User: The target is a periplasmic protein from Neisseria: MKKHLFAAAISLAVSTAGAATYTINSKHTHARLSVDHFATGEQSAGFYHLSGNMQFNPQSKTGFADIVIPVDTVRSGSEEVNDYLKSAELFHAARYPQIRFRSTRFHFEGSRLDVVSGSLTMRGKTAPVTLKATQFKCYQHVALKKEVCKGDFKTEIDRTRWGIDSLATTGMSKKVKVDIRIEAAKQ

The starting nanobody is: QVQLQESGGGLVQPGGSLRLSCAASGLTSSINFTGWFRQAPGKEREFVAMISSSGSSTDYADSVKGRFTISRDNGKNTVYLQMDSLKPEDTAVYYCAALYAAKDGDGYVPLKISWGQGTQVTVSS

Predicted structure:
């Protein structure tokens, strides 16, 4: 008679869904700054090749972002303005070569990402910022065969909070409009 | 080292007119715009009007558009601000400004500003 020596030990494996990690696609991730200017309307400059990581868990409605912005990628319509933006008058790239955003909280309205709160370090100073999500979606990318998240964000900052106060006391705008496009692929 | 001297300020009734003048002297070779800013008590200085050195390009704050006209006298190195239909809200110290602004795409970015001493304009009934 066959001996039945095994007790059926039922191991309940509890699967915990962790936040998925996404790598920023630097080729498609940028920030554009705009300042309304008395002589010629809107002036803009962009930062390109942003890098970093984000984590996103749609089930728990949580996330994290750590984004690095190299100041030397700044582009306007002229090299003279690029040099001015990198100078000690503005971003001071020689001293502070990186701008960094670290999120503190992702805020959802229902299932939709609404706001990302965090801190911005720029020109050696850290201050809170709030990014309004105008679009955020994740989908399976056909060509990459990976999940990709795309987001558009807007904010307005007071540049003098970071000591970027060139011409601010002369009645020229302290307010900078920021438009951000993020693309990140699941690792 | 650009020096700017304003003149033409004064007291005027609502609906009245004034003409401000700004005479520039000294080293002007890097200046490509000249304009007017104003500062009311307790407020930040604000843009009023601007004219290019060639005279071919002008810009105005929305609050003064249609009432104020900026012009220049090419022979006298002088910029004028004709202020018509004056309102109590136009009461301020008016400053002439000489700007170096770098071209940037379709626009200009001011990099340096030299200021005049200011002239008082008071609009009261």
């Amino acid at each position: 008679m066959k001996k039945h020596l095994f007790a059926a030990a039922i191991s309940l494996a509890v699967s915990t869904a962790g936040a998925a990690t996404y790598t920023i696609n630097s080729k498609h991730t940028h920030a554009r700054l705009s300042v309304d200017h008395f002589a010629t309307g809107e002036q803009s400059a962009g930062f390109y090749h942003l890098s970093g990581n984000m984590q996103f868990n749609p089930q728990s409605k949580t996330g994290f972002a750590d984004i690095v912005i190299p100041v030397d990628t700044v582009r306007s319509g002229s090299e003279e303005v690029n040099d001015y933006l990198k100078s000690a008058e503005l971003f001071h790239a020689a001293r502070y070569p990186q701008i960094r955003f670290r999120s503190t909280r992702f805020h959802f309205e229902g299932s939709r990402l609404d706001v990302v709160s965090g801190s911005l370090t720029m020109r050696g100073k850290t201050a809170p910022v709030t990014l309004k999500a105008t679009q955020f979606k994740c989908y399976q990318h056909v060509a990459l065969k990976k999940e990709v998240c795309k987001g558009d964000f807007k904010t307005e900052i007071d540049r003098t909070r970071w000591g970027i106060d060139s011409l601010a006391t002369t009645g020229m705008s302290k307010k900078v409009k920021v438009d951000i496009r993020i693309e990140a692929a699941k690792q | 080292q650009v020096q700017l001297q304003e003149s033409g300020g004064g007291l005027v009734q609502p609906g009245g007119s004034l003409r401000l003048s700004c005479a520039a002297s000294g080293l002007t070779s890097s200046i490509n715009f000249t304009g007017w800013f104003r500062q009311a008590p307790g407020k930040e200085r604000e843009f009023v009007a601007m004219i290019s050195s060639s005279g071919s390009s002008t810009d105005y704050a929305d609050s003064v558009k249609g009432r104020f006209t900026i012009s220049r006298d090419n022979g006298k190195n002088t910029v004028y601000l004709q202020m018509d239909s004056l309102k109590p809200e136009d009461t301020a110290v008016y400053y002439c400004a000489a700007l170096y602004a770098a071209k940037d795409g379709d626009g200009y970015v001011p990099l340096k500003i030299s200021w005049g001493q200011g002239t008082q304009v008071t609009v009261s009934s």

How does it sit on the target?

Model: All structures and binding outcomes here are computed predictions, not measurements. Numbering is sequential along each chain, with no antibody scheme.

CDR3 supplies much of the interface. Its Val109, Pro110 and Leu111 cover a largely nonpolar target patch that includes Phe38, Val81, Tyr84, Leu167 and Met172, while its Asp104 hydrogen-bonds to a target loop. Framework Phe37 and Phe47 also meet target Phe38, and framework Glu44 forms a salt bridge with target Lys174. This design is our first reference.

User: What do G107A and Y108G do in CDR3?

Model: They bring a large predicted loss. Gly107 only grazes target Thr40, while Tyr108 rests against it and adds a backbone hydrogen bond. The variant has no reliable placement. Losing the ring or shifting the loop's flexibility could be responsible.

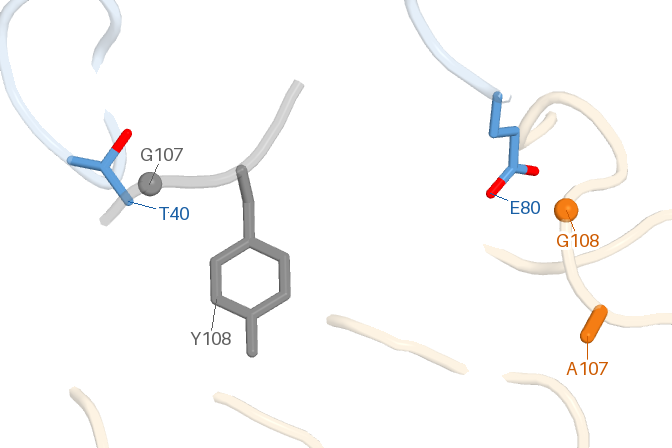
G107A and Y108G overlaid on the reference pose near target Thr40 and Glu80, with old side chains gray, new ones orange and target residues blue. Only one of the repeated predictions is pictured each time, with dashes for its possible hydrogen bonds; the text counts only contacts that most of the models share.

User: And V109L, next along the loop?

Model: Predicted affinity decreases sharply. Val109 fits against target Gln43 and Val81, and with leucine no dependable pose emerges. The site may lack room for an extra carbon or different branching.

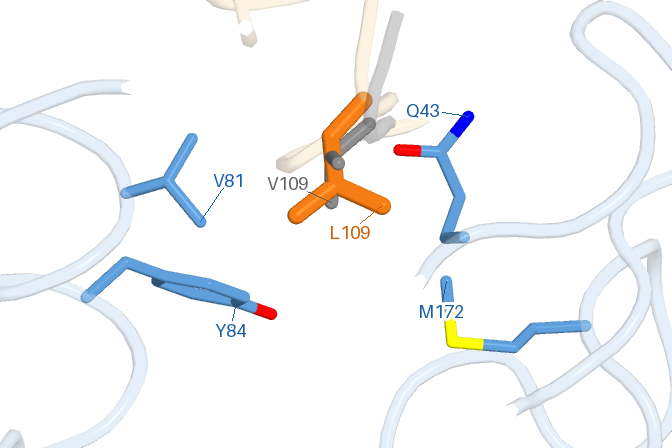
V109L beside target Gln43, Val81, Tyr84 and Met172.

User: What about P110E with I113L, both in CDR3?

Model: The modelled interface deteriorates badly. Pro110 contacts target His37, Phe38, Leu167 and Met172, and Ile113 shares that leucine. The variant's contacts are uncertain. Burying a charge there is plausibly costly, though neither replacement is tested alone.

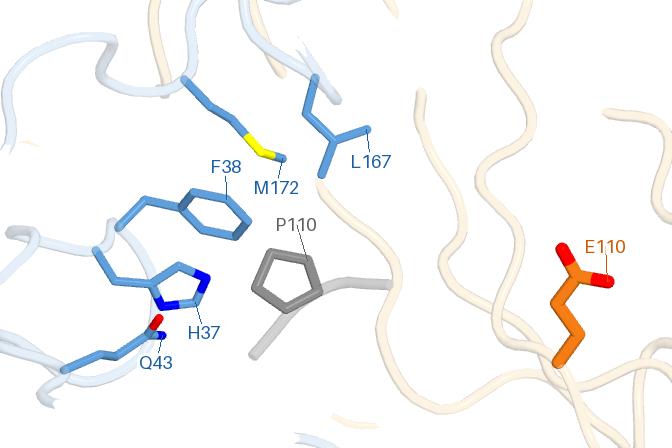
P110E overlaid on the reference pose among target His37, Phe38, Leu167 and Met172.

User: How does D104L in CDR3 fare?

Model: It is predicted to bind worse. Asp104 hydrogen-bonds to the backbone of target Gly77 and Ser78. A leucine side chain cannot do that, which may be why this variant finds no convincing pose.

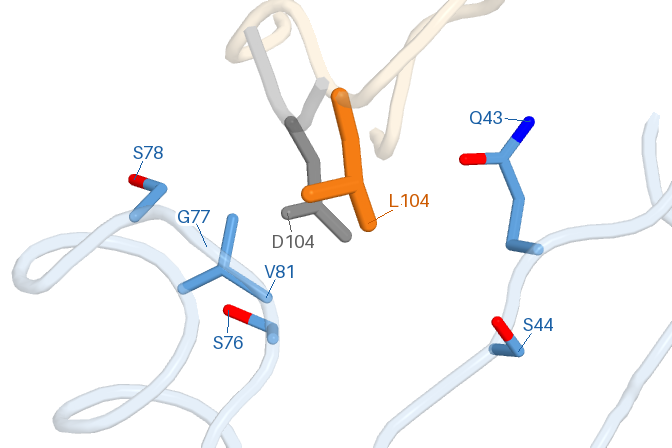
D104L near target Gly77, Ser78 and Val81.

User: Suppose CDR3 takes Y108D and L111A?

Model: The predicted loss is large. Tyr108 lies against target Thr40, and Leu111 against target Glu80 and Tyr84. Both replacements remove packing surface, a likely cost, but the variant cannot be placed reliably.

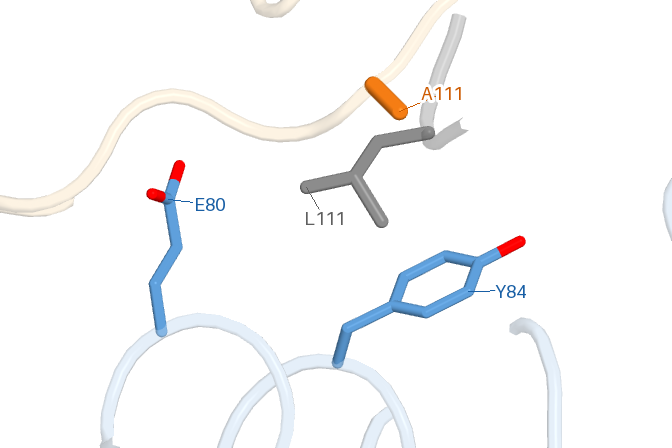
L111A overlaid on the reference pose beside target Glu80 and Tyr84.

User: What does G107S do?

Model: Predicted affinity is about unchanged, so the reference stays. Glycine skims target Thr40, whereas serine skims target His37 and Glu42. Changes elsewhere may cancel out: for example, binder Asp59 gains a hydrogen bond to target Thr40, while binder Arg45 loses one to target Gly171.

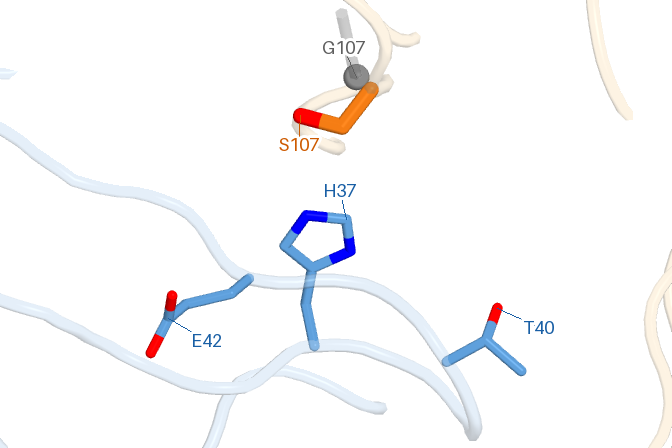
G107S near target His37, Thr40 and Glu42.

User: And D59G in CDR2 with P110I in CDR3?

Model: The modelled interface improves, and this variant becomes the reference. Gly59 gives up most of aspartate's contact with target Ala39. Ile110 stays against target Phe38 and Leu167 and gains a backbone hydrogen bond to target His37. Unlike proline, isoleucine has a backbone NH to donate, which may help, although credit cannot be split between the replacements. Among other shifts, binder Phe33 reaches target Thr40, and binder Tyr100 loses its hydrogen bond to target Glu80.

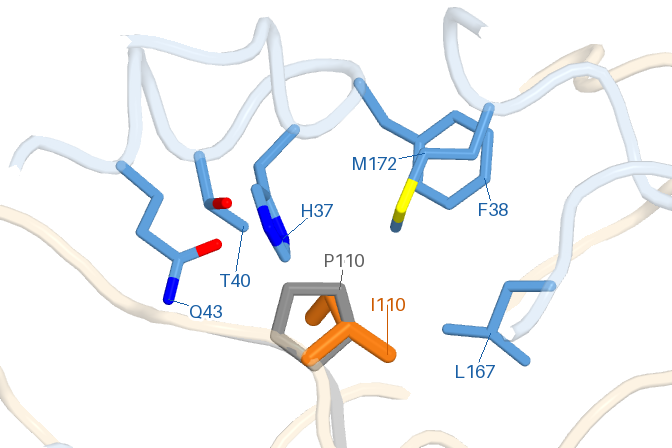
P110I among target His37, Phe38, Leu167 and Met172.

User: From there, what about D104S with I110S?

Model: That pair is predicted to bind far worse, and its pose is unresolved. Serine has less reach than Asp104 toward target Gly77 and Ser78, and much less nonpolar surface than Ile110 for target Phe38 and Leu167. Either could matter.

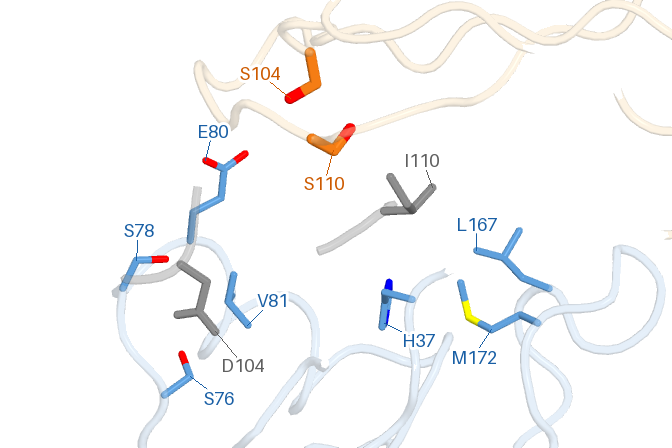
D104S and I110S overlaid on the reference pose near target His37, Ser78, Val81 and Leu167.

User: How about G59S with D104H?

Model: Predicted affinity decreases. Ser59, like glycine, hardly reaches target Ala39. His104 trades aspartate's hydrogen bonds for new ones to target Gln43, Ser44 and Ser76, while binder Phe33, Met50 and Lys103 lose contacts. The bulkier ring may displace the nanobody, though its effect is not isolated.

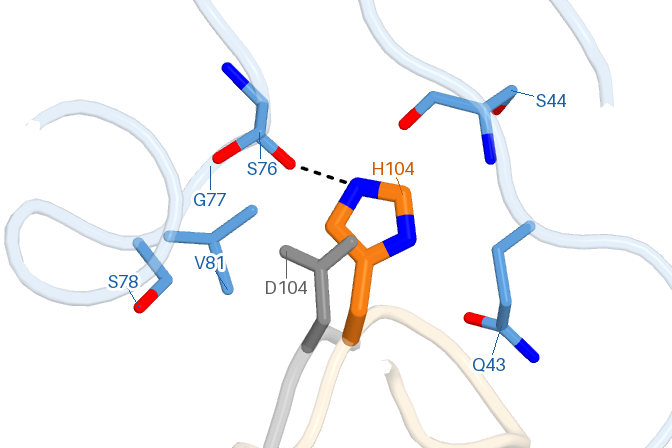
D104H beside target Gln43, Ser44 and Ser76.

User: What happens with A102N and Y108T in CDR3?

Model: The modelled interface deteriorates severely. Ala102 sits against target Glu80 and Tyr108 against target Thr40, and the variant has no trustworthy arrangement. Crowding at the first site or losing the ring at the second could explain it.

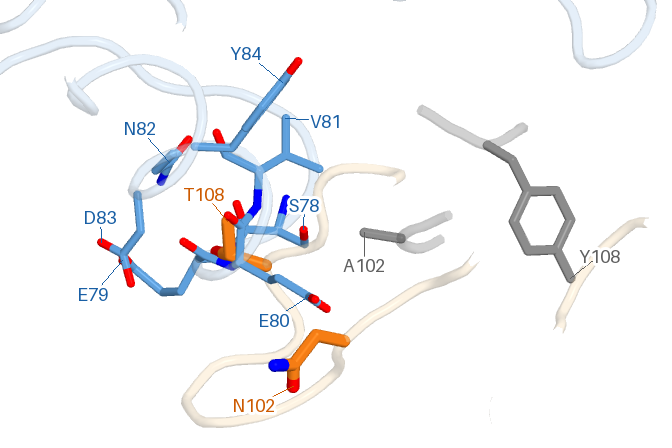
A102N and Y108T overlaid on the reference pose, with target Ser78 through Tyr84.

User: And A102S with G105D, in the same loop?

Model: They give a large predicted loss. Ala102 contacts target Glu80, and Gly105 just brushes target Gly77. With no clear pose for the variant, these modest contacts do not explain the result, though the loop may need glycine's flexibility.

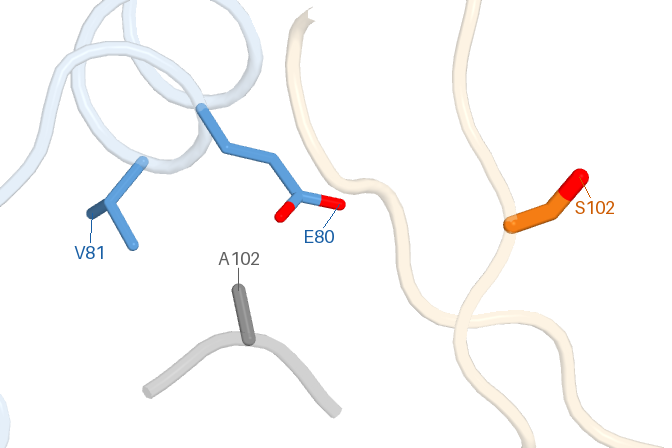
A102S overlaid on the reference pose beside target Glu80 and Val81.

User: What does Y108I do alone?

Model: Predicted affinity decreases steeply. Tyr108's packing and backbone bond with target Thr40 give way to an uncertain pose. Hydrophobicity alone seems insufficient, and a beta-branched side chain may fit poorly where a flat ring lies.

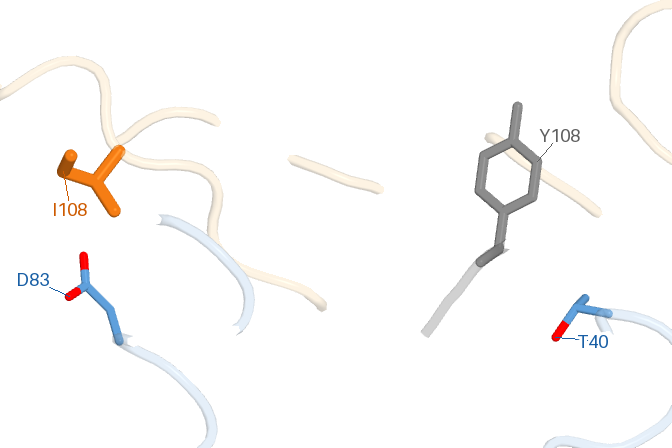
Y108I overlaid on the reference pose, with target Thr40 and Asp83.

User: What about D104S with Y108F?

Model: The modelled interface holds about level, and the reference is kept. Phe108 preserves both interactions with target Thr40, suggesting that the ring matters more than the hydroxyl. Ser104 bonds to the target backbone at Ser76 instead of Gly77 and Ser78. Its tolerance here points toward I110S as the likelier problem in the earlier double-serine variant.

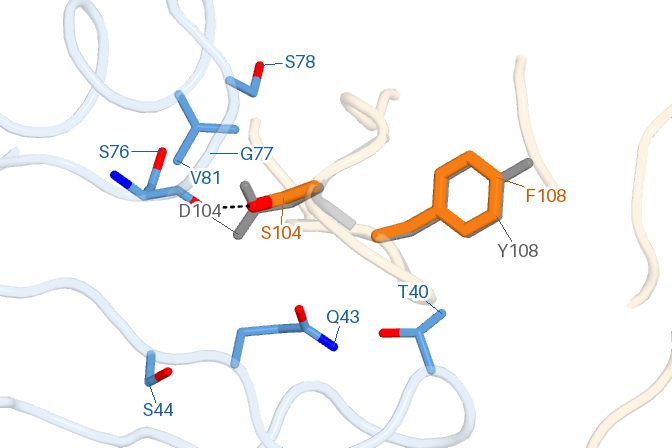
D104S and Y108F near target Thr40, Ser76 and Gly77.

User: How does L111K in CDR3 fare?

Model: It brings a predicted gain and becomes the reference. Leu111 leans on target Tyr84. Lysine keeps that contact, adds a backbone hydrogen bond there and forms a salt bridge with target Glu80. Its long hydrocarbon stem and charged tip appear to suit a helix presenting both an aromatic ring and an acid.

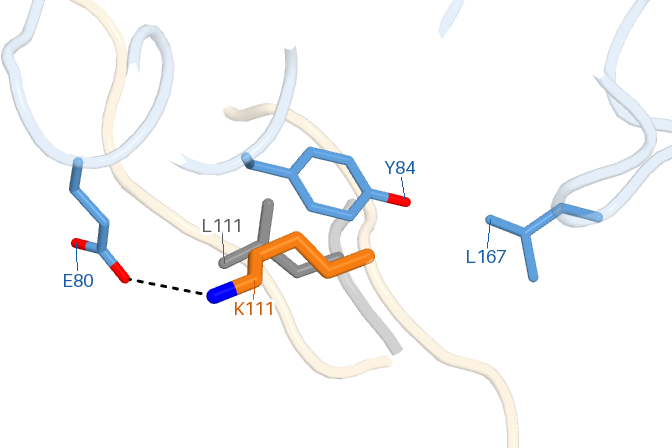
L111K beside target Glu80, Tyr84 and Leu167.

User: And D104N?

Model: Predicted affinity increases, so this replacement is carried forward too. In the reference, Asp104 hydrogen-bonds to target Ser76, Gly77 and Ser78. Asparagine keeps the Gly77 bond and reaches target Gln43 and the Ser44 backbone, while binder Gly105 gains a backbone bond to target Gly77. An amide both donates and accepts hydrogen bonds, which probably lets it bridge strand and loop without histidine's bulk.

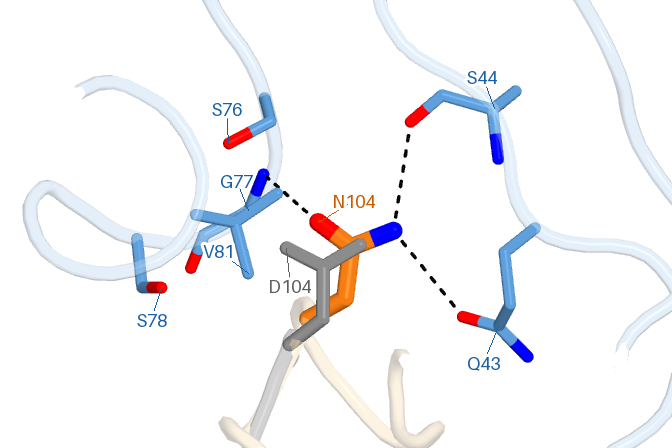
D104N among target Gln43, Ser44, Gly77 and Val81.

User: What does I113F do in CDR3?

Model: The variant is predicted to bind much worse, and the reference stands. Ile113 nestles against target Thr170, whereas phenylalanine leaves the complex without a credible pose. The ring may be too large beside that helix.

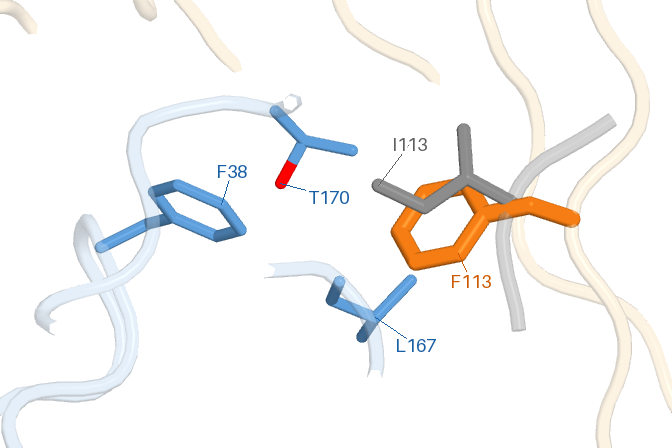
I113F overlaid on the reference pose near target Phe38, Leu167 and Thr170.

User: Which design is best overall?

Model: The one carrying D59G, D104N, P110I and L111K, which is predicted to bind far better than the start: QVQLQESGGGLVQPGGSLRLSCAASGLTSSINFTGWFRQAPGKEREFVAMISSSGSSTGYADSVKGRFTISRDNGKNTVYLQMDSLKPEDTAVYYCAALYAAKNGDGYVIKKISWGQGTQVTVSS

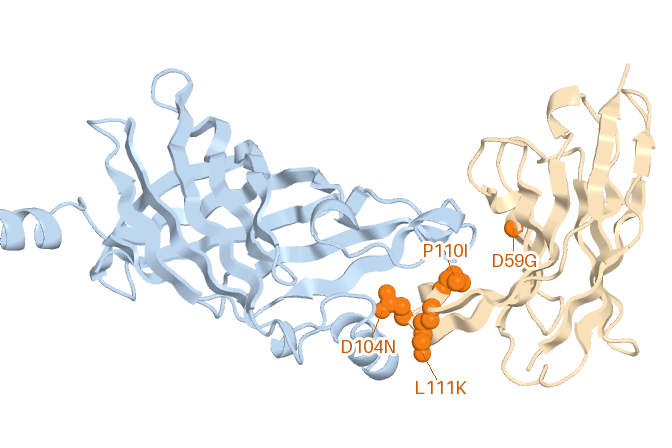
The final complex, with the target pale blue, the binder pale orange and side chains that differ from the start as orange spheres.

User: What does this target want from a binder?

Model: The predictions favor a closely fitted CDR3. That means an aromatic ring at 108 against target Thr40, valine at 109 against target Val81, and a nonpolar residue at 110 beside target Phe38, ideally with a backbone free to bond to target His37. They favor a compact polar side chain at 104, especially asparagine, and lysine at 111 to engage target Glu80 and Tyr84. The framework supports these with aromatic rings around target Phe38 and a salt bridge to target Lys174.

They disfavor leucine at 104 or 109, isoleucine at 108 and phenylalanine at 113. Paired replacements also suggest, less certainly, avoiding polar side chains at 110 and keeping binder Ala102 and Gly105 as they are.